User: The target is a bacterial HotDog ACOT-type domain-containing protein.

Target sequence: MEKVTSNICKTKDIGTYGNLFGGVMLAWVDEAAGIYAMKKTGEKHMVTLRFGEVLFRKPVKVGDIVEFYCGNGKVGNSSFSFDIKAVVDGIDVFSTDCTLVALDSEGRPKTIDQK

Starting minibinder: SKEEYAEAWLFFAESKFKQLKDWIGKKEFNITRRQLDVMVVMFEQRGLPDDVLKKLKERIKKMKEEVDEEEANQ

The two are predicted to dock like this:
């Protein structure tokens, strides 16, 4: 697993129960996924095709530094699938998997040229 | 709860729409259309309440119209 991004949980990010709102977590996850996929494939245009099961494992509090890790990447013809987790103080707080698709300028799936 | 789950995905969708507006500003019209099309399928797989899914689809339709309008104006 490779560290991709991090975010600090701020007062504005808190939901009803005083924990990081799940919607904010999902938005952070999507950003990390995009960065990782473009970095690993070298593709400039990728779109998010799907997320697997999203697991909110532990609450996140104001001031927590949330670190996003990605790994176990698998390149298909035009797709890139991998695992994502969020970690606070060495403890997994969120996990999912996702798939992105590389596109050409016409919006059609493009073959990913592996290095 | 079901309501909190749906609210999380609605927030995610709005975050994604902001990203797509940036793509429209960069004239990435075809890529934006493709992301919007796959978002329909992705949200259908989330088990969202029917009224929430319907609202998301309407928002996606409106953004596809915005893409068409911006492309026509370039």
């Amino acid at each position: 697993m490779e560290k991709v991004t991090s975010n600090i949980c701020k007062t504005k990010d808190i939901g009803t129960y005083g924990n990081l709102f799940g919607g904010v977590m999902l938005a952070w996850v999507d950003e990390a996924a995009g960065i990782y996929a473009m970095k690993k494939t070298g593709e400039k245009h990728m779109v998010t095709l799907r997320f697997g099961e999203v697991l909110f494992r532990k609450p996140v509090k104001v001031g927590d530094i949330v670190e996003f890790y990605c790994g176990n990447g698998k390149v298909g013809n035009s797709s890139f699938s991998f695992d994502i987790k969020a970690v606070v103080d060495g403890i997994d707080v969120f996990s999912t998997d996702c798939t992105l698709v590389a596109l050409d300028s016409e919006g059609r799936p493009k073959t990913i040229d592996q290095k | 709860s079901k309501e909190e789950y749906a609210e999380a995905w609605l927030f995610f969708a709005e975050s994604k729409f902001k990203q797509l507006k940036d793509w429209i500003g960069k004239k990435e019209f075809n890529i934006t259309r493709r992301q919007l099309d796959v978002m329909v399928v992705m949200f259908e797989q989330r088990g969202l309440p029917d009224d929430v899914l319907k609202k998301l689809k309407e928002r996606i339709k409106k953004m596809k119209e915005e893409v068409d309008e911006e492309e026509a104006n370039q």

Expert: Every structure and outcome here reflects a computed view of the interface, not a laboratory measurement.

User: After swapping binder alanine 8 to glutamine and arginine 34 to lysine, does binding go down?

Expert: No, predicted binding goes up. On helix 1, Gln8 keeps alanine's contact with target Gly22 and also reaches Phe21. On helix 2, Lys34 holds target Leu103 but releases Pro109. Either swap could be responsible, and both enter the baseline, the best design so far.

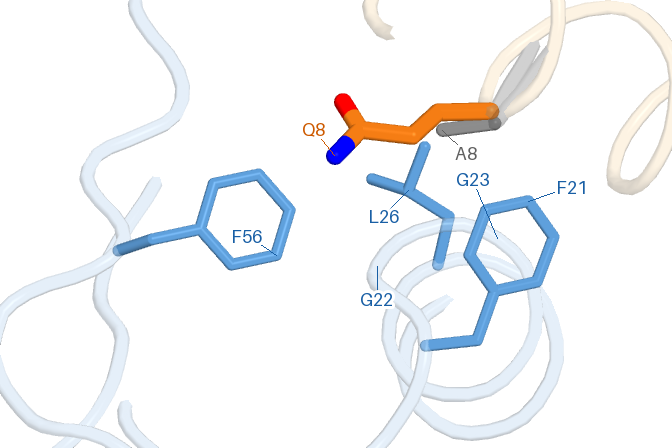
Alanine 8 to glutamine near target Phe21 and Gly22, with the old side chain gray, the new orange and the target blue. These views use one predicted model apiece and draw its polar contacts as dashes; only those that persist from model to model count as bonds in the text.

User: Can a candidate with glutamate 28 to aspartate and glutamine 35 to aspartate out-bind the baseline?

Expert: No, it is predicted to fall far short. Loop residue Glu28 only grazes target His45, whereas Gln35, on helix 2, hydrogen-bonds to the target's Thr48 backbone. Asp35 still touches target Val47 but loses that bond, and several contacts elsewhere disappear.

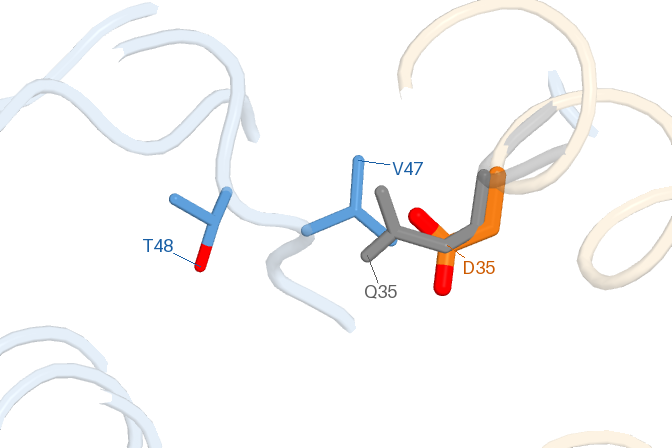
Glutamine 35 to aspartate beside target Val47 and Thr48.

User: Assess whether asparagine 30 to tyrosine with glutamine 35 to serine damages binding.

Expert: It does; modelled binding suffers greatly. Tyr30 rests against target Ser105 and Glu106 without asparagine's hydrogen bond to the Ser105 backbone. Ser35, probably too short, loses target Thr48 and hardly reaches Val47.

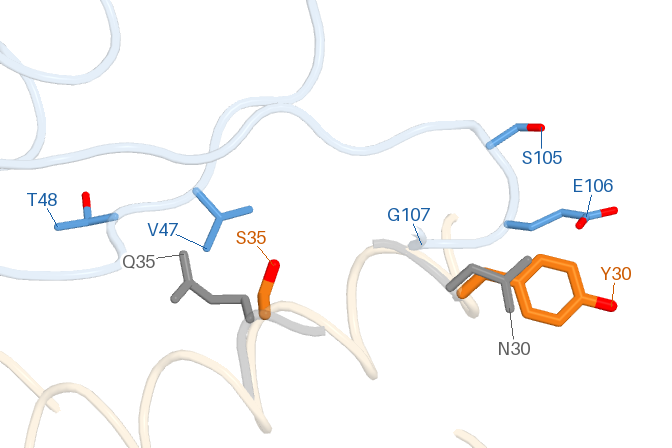
Asparagine 30 to tyrosine and glutamine 35 to serine, with target Val47, Thr48, Ser105 and Glu106.

User: Does glutamate 4 to proline with glutamine 35 to glutamate gain or lose affinity?

Expert: It loses a great deal of predicted affinity. Pro4 gives up the contact with target Tyr17. Glu35 matches glutamine's size yet loses the bond to target Thr48, perhaps because it lacks the amide's hydrogen-bond donor.

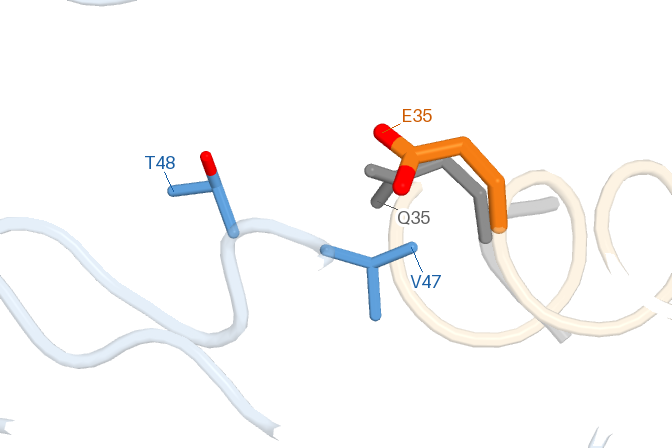
Glutamine 35 to glutamate beside target Val47 and Thr48.

User: Does phenylalanine 12 to lysine with valine 38 to tyrosine compromise binding?

Expert: Yes, severely, according to the prediction. In the baseline, Phe12 lies against target Leu26, Asp30 and Phe51, and binder Val38 meets target Leu49. This candidate cannot be placed reliably, so the cost of burying a charge in a largely nonpolar patch is only a possible explanation.

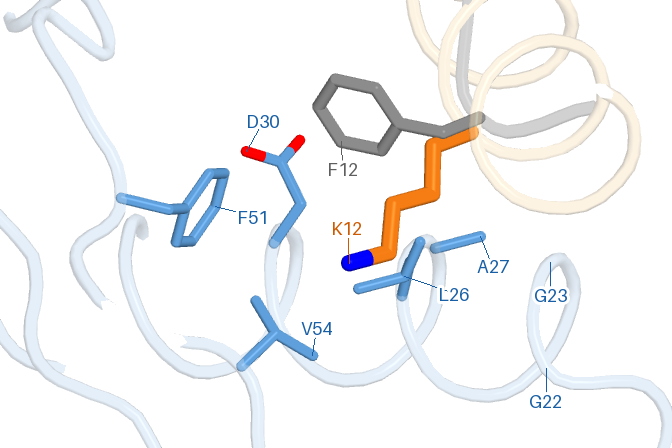
Phenylalanine 12 to lysine, overlaid on the baseline pose near target Leu26, Asp30 and Phe51.

User: If the baseline acquires glutamine 8 to serine and arginine 46 to isoleucine, which way does binding move?

Expert: Downward, the prediction says. Ser8 trades contact with target Phe21 for a hydrogen bond to the Gly23 backbone. On helix 2, nonpolar Ile46 cannot replace arginine's hydrogen bonds to the target backbone at Phe51 and Gly52.

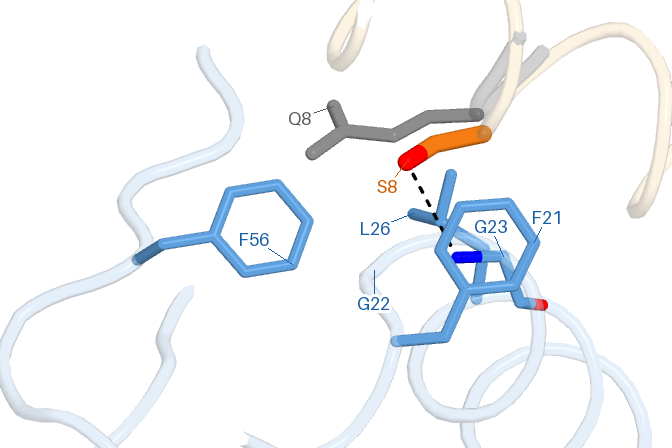
Glutamine 8 to serine near target Phe21, Gly22 and Gly23.

User: After glutamate 4 to asparagine and glutamine 35 to arginine, does binding drop?

Expert: Yes, predicted binding drops. Asn4 lets go of target Tyr17, and Arg35 keeps target Val47 without bonding to Thr48. Other contacts rearrange, with binder Val38 gaining target Val47 as binder Trp23 loses it.

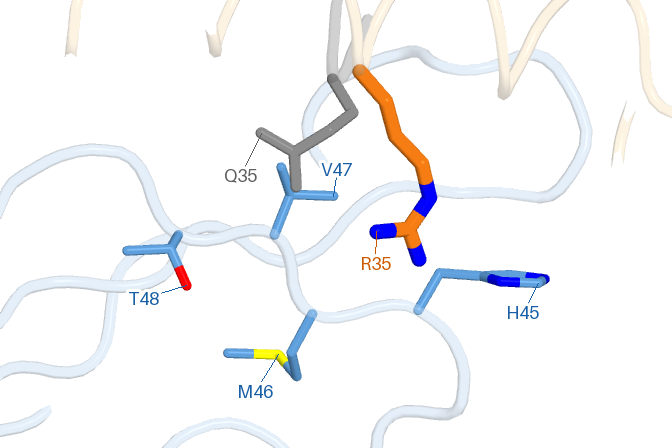
Glutamine 35 to arginine near target His45, Val47 and Thr48.

User: Can glutamine 8 to leucine with asparagine 30 to histidine beat the baseline?

Expert: No, its computed binding falls short. Leu8 leaves target Phe21 for Leu26 and Phe56, while His30 keeps target Glu106 but loses the Ser105 backbone bond. The new hydrophobic contacts apparently do not cover the losses.

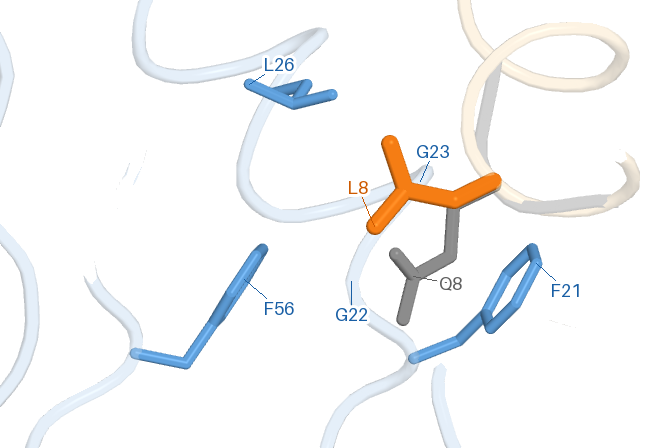
Glutamine 8 to leucine among target Phe21, Leu26 and Phe56.

User: Assess whether glutamate 7 to lysine with lysine 16 to valine harms binding.

Expert: It does; predicted binding suffers badly, and no dependable arrangement emerges. On the baseline's helix 1, Glu7 merely brushes target Phe21, but Lys16 forms a salt bridge with target Asp30. Valine cannot supply that charge, which may contribute.

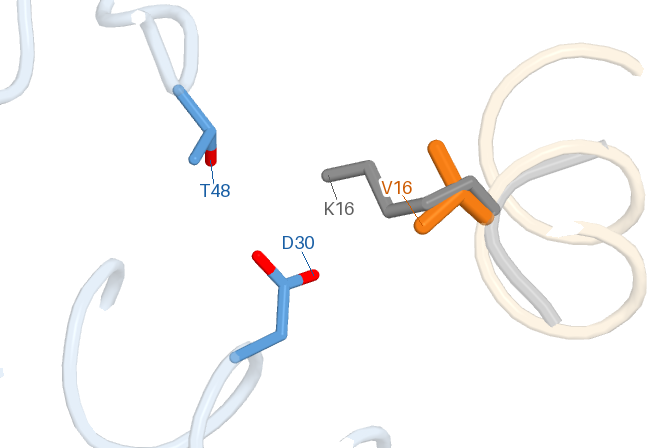
Lysine 16 to valine, overlaid on the baseline pose near target Asp30 and Thr48.

User: Does phenylalanine 12 to alanine with arginine 46 to lysine raise or lower affinity?

Expert: It lowers expected affinity sharply. Tiny Ala12 retains target Leu26 but loses Asp30 and Phe51, probably leaving a gap. Lys46 still bonds to the target backbone at Phe51, though no longer at Gly52.

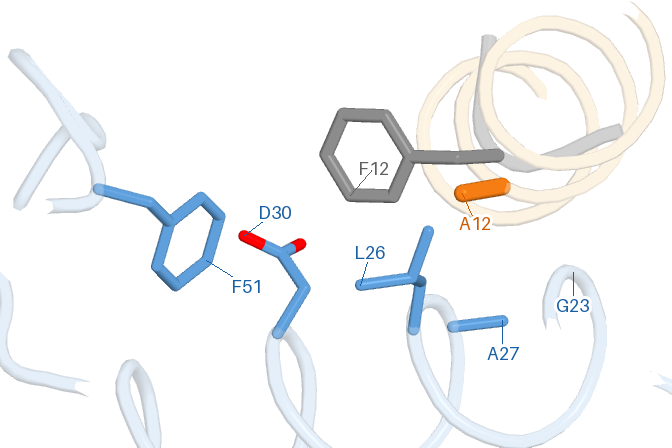
Phenylalanine 12 to alanine near target Leu26, Asp30 and Phe51.

User: Does lysine 16 to arginine with aspartate 37 to asparagine compromise binding?

Expert: Yes, the predicted loss is large. Arg16 keeps the salt bridge to target Asp30, though not the close packing, and adds a hydrogen bond to Thr48. Binder position 37 has no lasting contact either way, and Glu4 loses target Tyr17. These modest shifts do not explain such a drop.

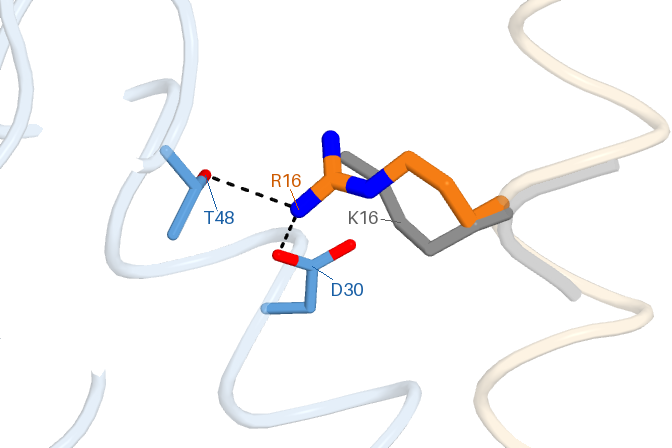
Lysine 16 to arginine beside target Asp30 and Thr48.

User: Suppose the baseline takes glutamine 35 to tryptophan and valine 38 to tyrosine. Where does binding go?

Expert: Far downward, as modelled. Tyr38 extends beyond target Leu49 to Val47 and Val101, but Trp35 loses the bond to target Thr48, and binder Glu4 and Trp23 lose their contacts. The two bulky rings may crowd helix 2 against the target's strands.

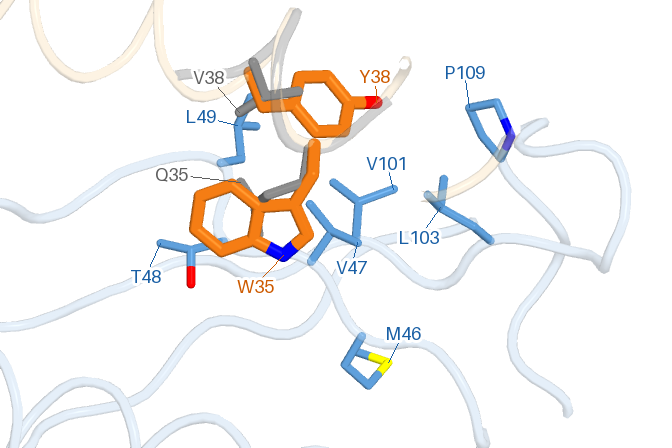
Valine 38 to tyrosine and glutamine 35 to tryptophan, with target Val47, Thr48, Leu49 and Val101.

User: After glutamate 7 to threonine and tryptophan 9 to leucine, does binding weaken?

Expert: Yes, predicted binding weakens greatly. Thr7 settles against target Phe21, but where Trp9 spans target Leu26, Phe51 and Val54, leucine only skims Leu26. Binder Phe12 also loses target Phe51. This hydrophobic patch may need tryptophan's broad ring.

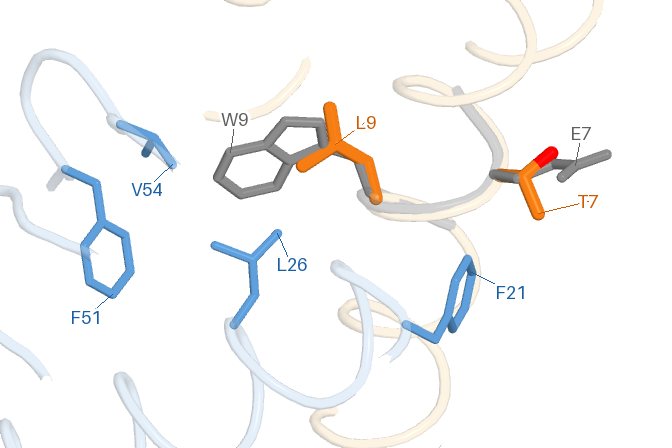
Tryptophan 9 to leucine and glutamate 7 to threonine, with target Phe21, Leu26, Phe51 and Val54.

User: Can glutamine 8 to lysine with methionine 42 to valine out-bind the baseline?

Expert: No, this candidate is expected to bind less well. Lys8 exchanges target Phe21 for Phe56. Met42, on helix 2, presses against target Phe51, whereas the shorter valine only grazes that strand.

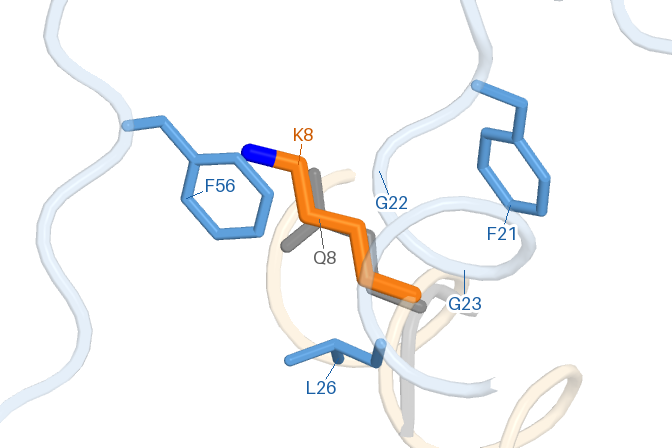
Glutamine 8 to lysine near target Phe21, Gly22 and Phe56.

User: Assess whether lysine 34 to arginine with arginine 46 to alanine damages binding.

Expert: It does; computed binding suffers heavily. Arg34 regains target Pro109, but Ala46 forfeits the backbone bonds to target Phe51 and Gly52, and binder Trp9 slips off target Leu26. The missing bonds are a plausible cause, though neither swap is tested alone.

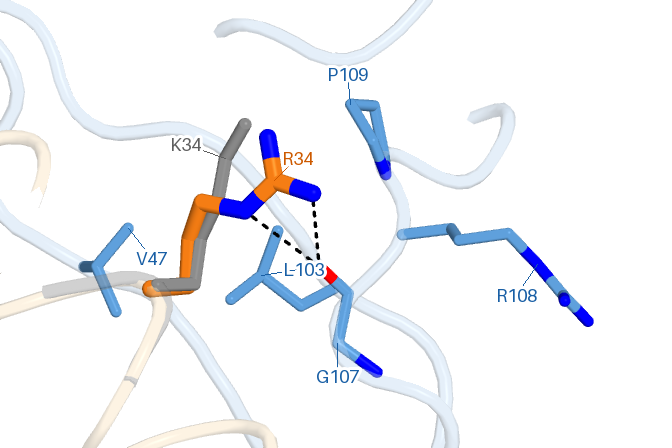
Lysine 34 to arginine near target Leu103 and Pro109.

User: Does phenylalanine 12 to leucine with tryptophan 23 to methionine gain or lose affinity?

Expert: It gains predicted affinity, and both swaps join the baseline. Leu12 keeps target Leu26 and Asp30 but not Phe51, and Met23 gives up tryptophan's contact with target Val47. Among other shifts, binder Phe11 gains target Ala27, binder Lys34 gains target Gly107, and binder Asn30 moves its hydrogen bond from target Ser105 to Glu106. Smaller side chains may let the helices seat better, though the contacts alone do not establish that.

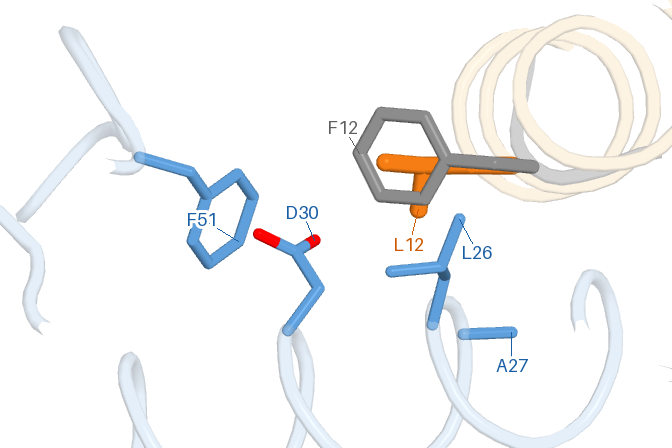
Phenylalanine 12 to leucine near target Leu26, Ala27, Asp30 and Phe51.

User: Does lysine 16 to asparagine with glutamine 35 to valine compromise binding relative to this baseline?

Expert: Yes, predicted binding is far poorer, and the candidate's position is uncertain. Neutral Asn16 cannot reproduce the salt bridge to target Asp30, and branched Val35 may fit target Val47 less well than glutamine does.

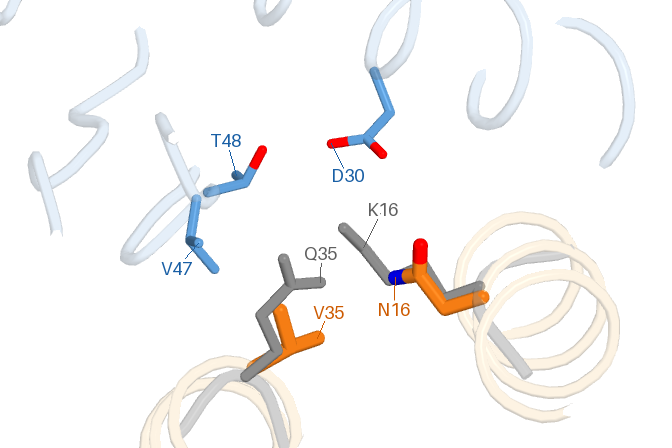
Glutamine 35 to valine and lysine 16 to asparagine, overlaid on the baseline pose near target Asp30, Val47 and Thr48.

User: Which design is best overall?

Expert: The one carrying alanine 8 to glutamine, phenylalanine 12 to leucine, tryptophan 23 to methionine and arginine 34 to lysine. It is predicted to bind far better than the start, with a confidently modelled interface.

Final sequence: SKEEYAEQWLFLAESKFKQLKDMIGKKEFNITRKQLDVMVVMFEQRGLPDDVLKKLKERIKKMKEEVDEEEANQ

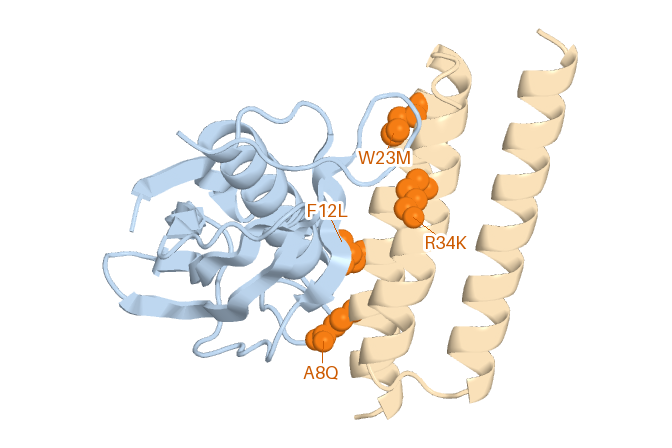
The whole final complex, with the target pale blue, the binder pale orange and the changed side chains as orange spheres.

User: What does this target want from a binder?

Expert: The predictions favor a hydrophobic core flanked by polar anchors, although paired swaps make each position's role an inference. On helix 1, they favor Gln8 and Phe11 around target Phe21, a broad Trp9 over target Leu26, Phe51 and Val54, a medium-sized nonpolar Leu12 against target Leu26, and Lys16 opposite target Asp30.

On helix 2, they favor Val38 and Met42 along the target strand around Leu49, Lys34 against target Leu103, and hydrogen bonds from Asn30 and Arg46 to target Glu106 and the Phe51 backbone, respectively. Gln35 also looks worth keeping: every candidate replacing it fares worse, although its bond to target Thr48 is absent from the final model and so cannot be the whole reason.

The predictions argue against lysine or alanine at binder position 12, smaller side chains at 9, 42 or 46, bulky rings at 35 and 38 together, and replacing Lys16, even with arginine.